# Fitting a minibinder to a MOSC domain-containing protein

A tyrosine projecting from a helix marked the centre of this site on a MOSC domain-containing protein, offering its broad ring to a 92-residue minibinder.

Target sequence: MGRVVAIHIASKPGDAPFEISEASLVPGRGIEGDRKYLAAGEKGLEEPGTAVTFIEAEALAAIRHESDIELSAAASRRNVLTERVALNHLVGRRFRVGETELEGFELCEPCRYLQELNGIPNLVSALLHRGGLRARIVKGGTIRPGDPIEEL

Starting binder: MKKAKDLTKEEIVDIILDALETIKVKNGKKKSSEINNIEFTAFYDKNEEVLNFELPDGSMFFYTDDKILIPGELFEADEYKEEVKELYKKYI

Backbone model:
Amino acid sequence: MGRVVAIHIASKPGDAPFEISEASLVPGRGIEGDRKYLAAGEKGLEEPGTAVTFIEAEALAAIRHESDIELSAAASRRNVLTERVALNHLVGRRFRVGETELEGFELCEPCRYLQELNGIPNLVSALLHRGGLRARIVKGGTIRPGDPIEEL
Amino acid sequence: MKKAKDLTKEEIVDIILDALETIKVKNGKKKSSEINNIEFTAFYDKNEEVLNFELPDGSMFFYTDDKILIPGELFEADEYKEEVKELYKKYI
């Protein structure tokens, strides 16, 4: 059974993400308080901007073991740190997180910005194809560390 | 060939303004331009909400709404201010 390990948000695009004890997921808008959250009535720039992002604790462990790269969950800039769930397999799939329901729609690949922001050479190549998942919110609600993650 | 870390504040502002106002860089689409004999490629990453700028040597700098990241300085750079921010909000 997959589970939520930690949740992070950032108030502004350039801010360092910080851990929060619970997150309110709102369909069509994102996570309340997060940099990508759309205000009610606000015209979105692009639909993916409301996505919730996920990264596996196993992926962070793998780059540490394979490449001696230390990347914290916060520094990864993904919202939800997971364990015991194969996120890549959720692309195109519906899944539940606690009481919420989401649909994975693409891999969250690493970028040069993430690499340069963290000052970690080779971060892009190390995390390629295991950088996590972008999912849209189908059914809103609150999620917390410890919540189960289950494919539907 | 100029590296991103060697650009002056004025050069950085010129490049960002060209990307926003003149070539009107858009989400995901890479566009190349030249201003004041400085070649660059730019694109907007909607997922990180950051403008990416790549110079011919492969070095990069990045602009968000209120921050600039310059290679070799792995922390927030000073904002180049209201002019750039105003155009960013208008076109991005």

All structures were predicted, and every outcome was computed from the modelled interface rather than measured.

That tyrosine, Tyr113, lay beside the target's Arg112, Glu116 and Leu117. Nearby target loops supplied Pro13, Gly14, Arg35, Lys36 and Arg77, and a strand carried Arg134. Each candidate was made from the current lead, initially the starting binder.

## The helix face and its neighbouring loops

The first candidate carried L69W/L74S. The binder's Leu69, on strand 5, rested against the target's Tyr113, Glu116 and Leu117, while Leu74, on strand 6, had no regular partner. The pair was predicted to diminish binding and was dropped. Trp69 reached the same residues, but the binder's Asn47 lost a backbone hydrogen bond to target Lys36 as other contacts rearranged. The bulky indole may have shifted the fit, although its effect was not separated from that of Ser74.

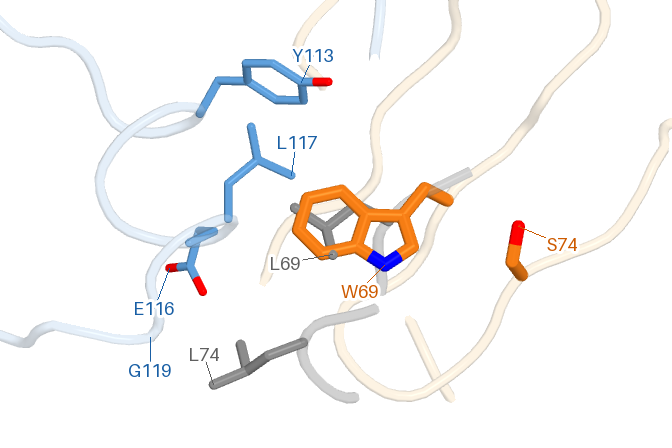
L69W/L74S, with old side chains in gray, new ones in orange, and target Tyr113, Glu116 and Leu117 in blue. Each close-up shows one of several predicted models, with close polar atoms joined by dashes; a bond that most other predictions lack is treated as absent in the text.

Next came N47Y/E49Q. In a binder loop, Asn47 made that hydrogen bond and touched target Arg134, while Glu49, on strand 3, met target Pro13. Predicted binding rose, making this the current lead. Tyr47 lay against the target's Pro48, Gly49 and Arg134 and hydrogen-bonded to Glu106. Gln49 touched the target's Pro13 and Lys36 and hydrogen-bonded to the backbone of Arg35, which also gained a salt bridge with binder Glu48. This richer polar network probably helped, though neither edit could be credited alone.

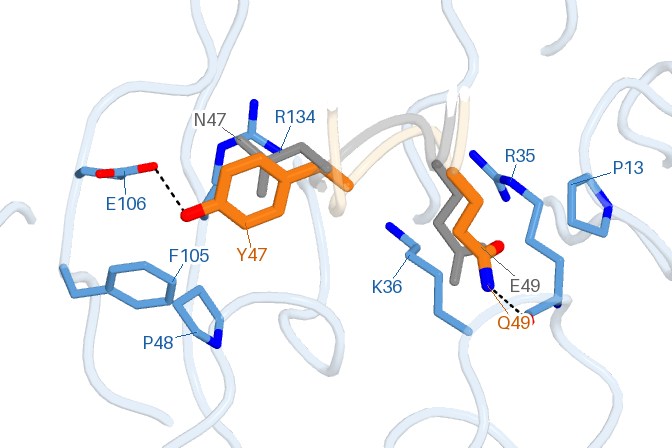
N47Y/E49Q among target Pro13, Arg35, Lys36, Glu106 and Arg134.

T64V/P71G altered the binder's Thr64, on strand 4 against target Pro13, and Pro71, in a loop against target Glu116. Together the edits were predicted to boost binding, and both were kept. Val64 contacted the target's Pro13, Gly14 and Tyr113, whereas Gly71 made no lasting contact. Trading a hydroxyl for a methyl plausibly suited this nonpolar patch, but a more flexible loop may also have contributed.

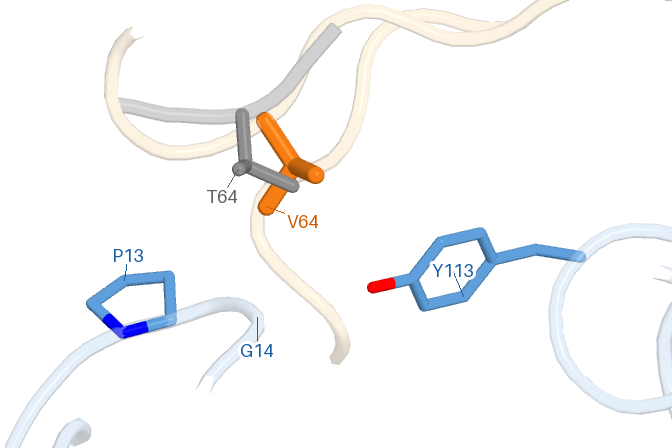
T64V beside target Pro13, Gly14 and Tyr113.

Y47F removed the hydroxyl from binder Tyr47, which in the current lead leaned on the target's Phe105 and Arg134. Expected binding was essentially unchanged, so tyrosine stayed. Phe47 kept those neighbours and added target Pro48, suggesting that the hydroxyl was dispensable.

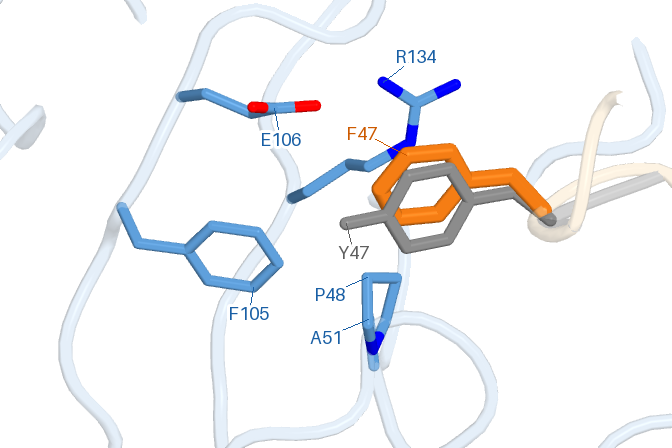
Y47F near target Pro48, Phe105 and Arg134.

## The binder's sheet opposite Tyr113

V50I/L69I placed isoleucines at two binder positions touching target Tyr113: Val50 on strand 3, and Leu69, which also reached the target's Glu116 and Leu117. Modelled binding diminished, and the current lead stood. Each isoleucine touched only Tyr113, and binder Glu48 lost contact with that ring. Branching nearer the backbone may have shortened the reach of position 69, or extra bulk at 50 may have crowded the site.

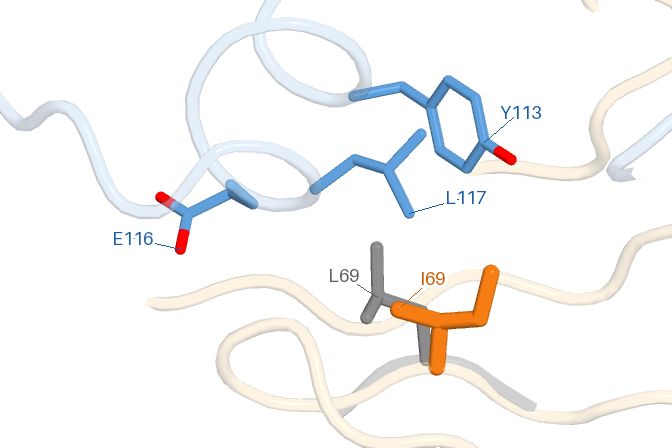
L69I facing target Tyr113, Glu116 and Leu117.

F62E put an acid in place of the binder's Phe62, whose ring extended from strand 4 across the target's Arg112, Tyr113 and Glu116. The edit was predicted to diminish binding sharply and was discarded. Glu62 stayed against Tyr113 alone and brought its negative charge near Glu116, probably adding repulsion to the loss of a broad nonpolar surface.

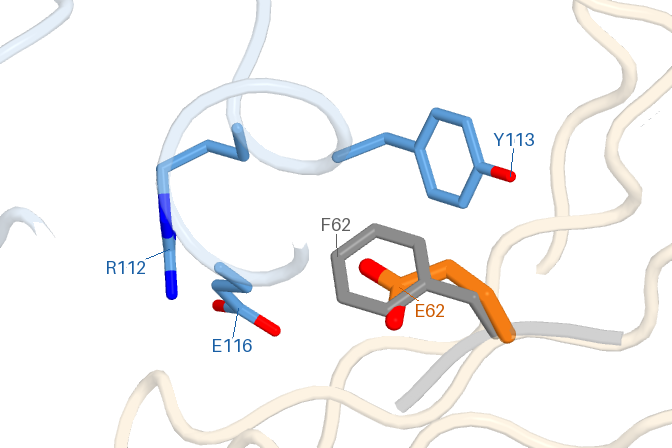
F62E opposite target Arg112, Tyr113 and Glu116.

K46R/F62L exchanged the same ring for leucine and changed the binder's loop residue Lys46, then without a stable partner. A large predicted loss of binding ruled the pair out. Arg46 reached target Leu45, while Leu62 retained Tyr113 and Glu116 but missed Arg112. Hydrophobicity alone seemed insufficient at 62, though Arg46 could have shared the blame.

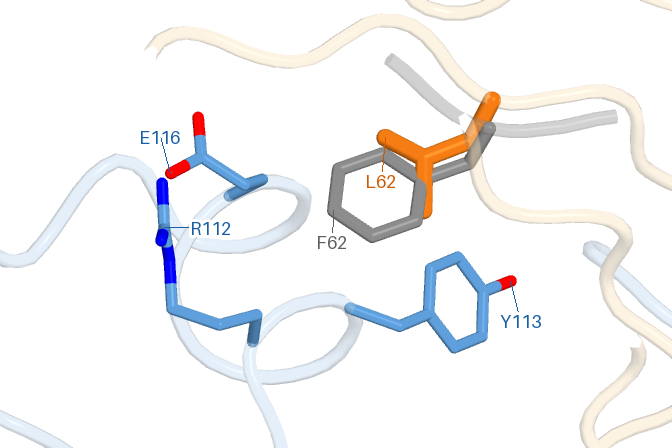
F62L with target Arg112, Tyr113 and Glu116.

## In and around the loop facing Arg134

Y44F trimmed the hydroxyl from binder Tyr44, a strand 2 residue with no persistent target contact. This was predicted to boost binding, and the candidate became the current lead. Phe44 did not engage the target either. Elsewhere, binder Leu74 met target Leu117, and binder Asp65 no longer sat near the like-charged target Asp15. The effect may have been indirect, as no contact at 44 explained it.

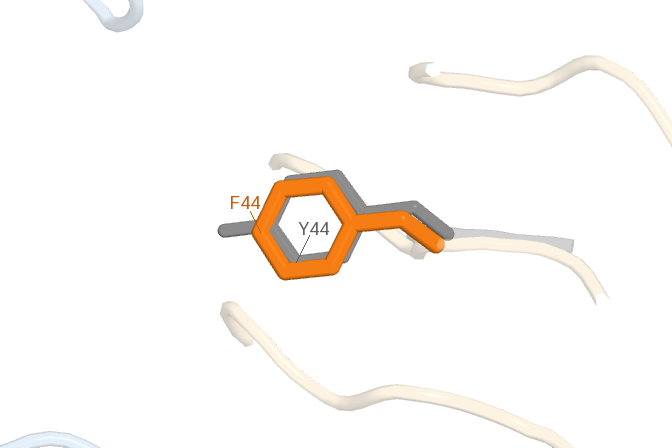
Y44F, with no target residue close enough to be drawn.

Y47Q offered an amide in place of binder Tyr47, now resting on the target's Ala51 and Arg134. Computed binding held roughly steady, and the edit was not adopted. Gln47 stayed against Arg134 and hydrogen-bonded to target Lys36, perhaps compensating for the missing ring.

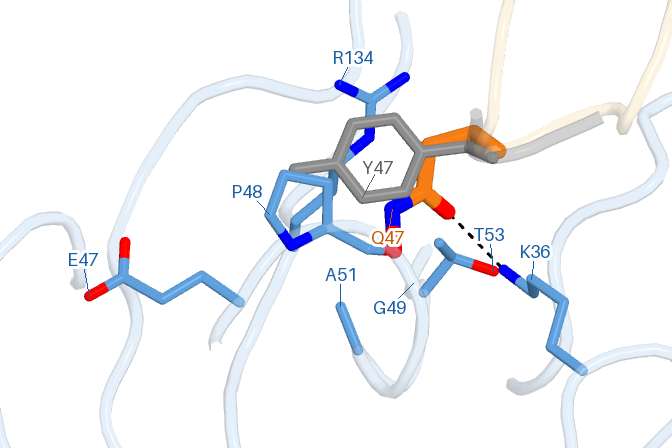
Y47Q near target Lys36, Ala51 and Arg134.

E48L/V50L replaced the binder's Glu48, which formed salt bridges with the target's Arg35 and Arg77, and Val50; both also touched target Tyr113. The combination was predicted to diminish binding greatly and was set aside. Leu48 only grazed the target's Pro13, Cys111 and Tyr113, while Leu50 remained on Tyr113. Depriving the arginines of their countercharge was a likely cause, although enlarging position 50 may also have hurt.

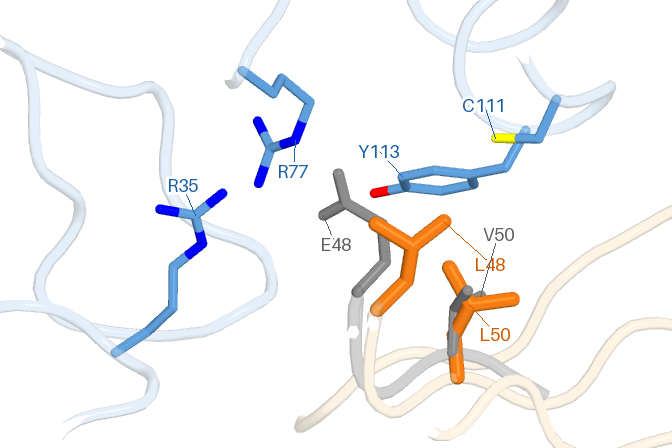
E48L/V50L among target Arg35, Arg77, Cys111 and Tyr113.

Back on the sheet, F62N substituted a small, neutral amide for the binder ring spanning the target's Arg112, Tyr113 and Glu116. Predicted binding fell steeply, so Phe62 remained. Asn62 touched only Tyr113, and a new salt bridge from binder Glu54 to Arg112 did not make up the difference. Reduced coverage of the helix, common to every replacement at 62, seemed the best explanation.

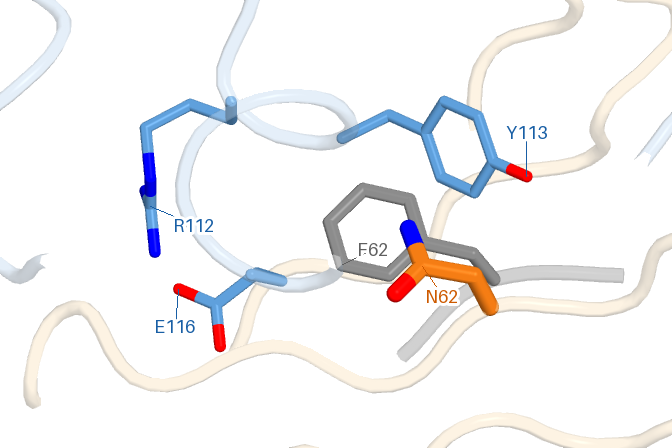
F62N beside target Arg112, Tyr113 and Glu116.

K46W/Y47E changed adjacent binder residues: Lys46, by now against target Pro48, and Tyr47, against the target's Ala51 and Arg134. The prediction showed no appreciable change in binding, and neither edit was retained. Trp46 merely brushed the target's Leu45 and Gly49, while Glu47 formed salt bridges with its Lys36 and Arg134. Charge pairing may have balanced the lost ring contact, but the edits could also have offset each other.

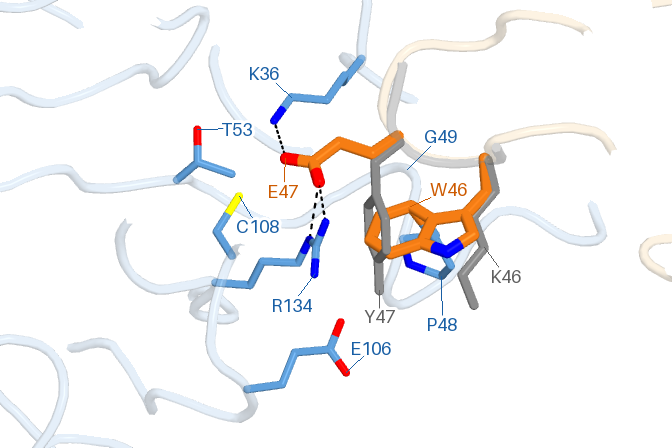
K46W/Y47E near target Lys36, Pro48, Gly49 and Arg134.

With Y47L, a branched aliphatic side chain replaced the binder tyrosine next to target Ala51 and Arg134. Binding was predicted to diminish substantially, leaving the current lead in place. Leu47 touched the target's Pro48 and Arg134, so contacts alone did not explain the drop. Possibly Arg134 needed a flat ring to stack with or a polar neighbour, and leucine offered neither.

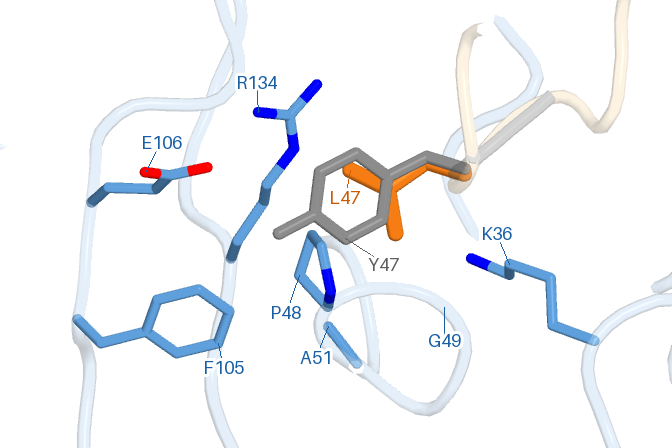
Y47L with target Pro48, Ala51 and Arg134.

## The valines beside Tyr113

V50F enlarged binder Val50, whose partner was target Tyr113. The candidate was rejected, with a severe loss in modelled binding. Phe50 still touched Tyr113 and found nothing new. Every candidate with a larger residue here had lost ground, hinting at limited room, though only this one isolated the position.

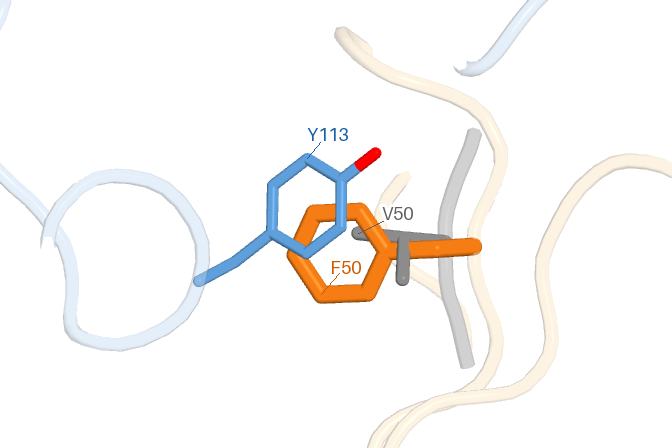
V50F against target Tyr113.

Y47T/V64Y shrank binder Tyr47, beside the target's Ala51 and Arg134, and enlarged binder Val64, over the target's Pro13, Gly14 and Tyr113. These edits were predicted to diminish binding and were not kept. Thr47 hydrogen-bonded to Arg134, and Tyr64 met the same residues as valine had. Either the shorter reach at 47 or crowding at 64 might have been responsible.

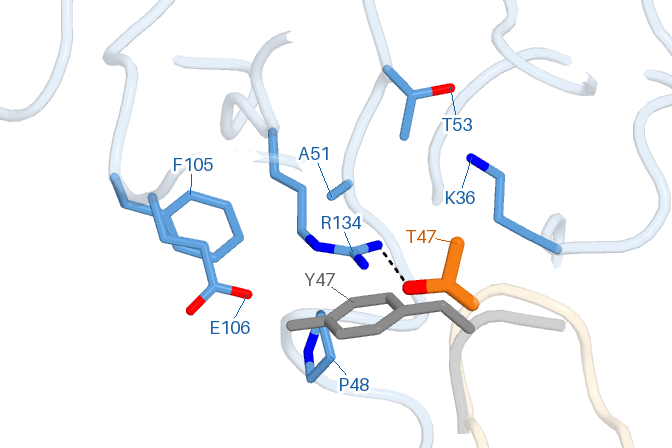
Y47T near target Lys36, Ala51 and Arg134.

## The interface as a whole

The best design combined Y44F/N47Y/E49Q/T64V/P71G. Its interface was modelled with confidence, and its edits were predicted to boost binding greatly over the start.

Final binder: MKKAKDLTKEEIVDIILDALETIKVKNGKKKSSEINNIEFTAFFDKYEQVLNFELPDGSMFFYVDDKILIGGELFEADEYKEEVKELYKKYI

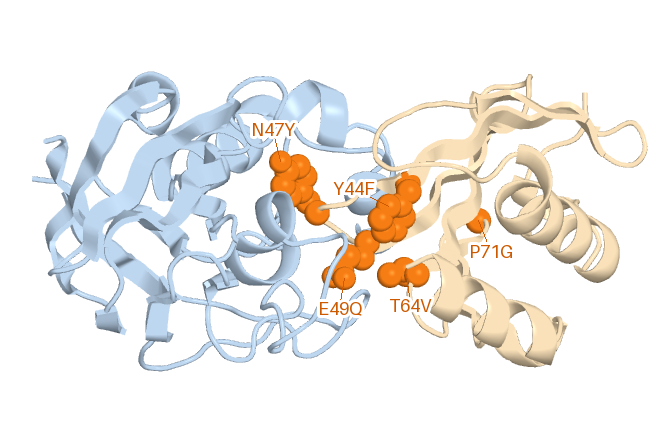
The final complex, with the target in pale blue, the binder in pale orange, and side chains that differ from the start as orange spheres.

The predictions favored a binder with a close-fitting nonpolar face around target Tyr113: an aromatic ring at 62, compact valines at 50 and 64, and leucine at 69. Beside that face, they favored an acid at 48 to pair with the target's Arg35 and Arg77. Binder position 47, facing target Arg134, accepted an aromatic ring or a long polar side chain. Phe44 helped without direct contact, while Gln49, Val64 and Gly71 were supported only as parts of paired edits.

The predictions argued against smaller or acidic residues at 62, added bulk at 50, and leucine at 47. With less certainty, since the edits came in pairs, they also disfavored removing the charge at 48, enlarging 64, or reshaping Leu69.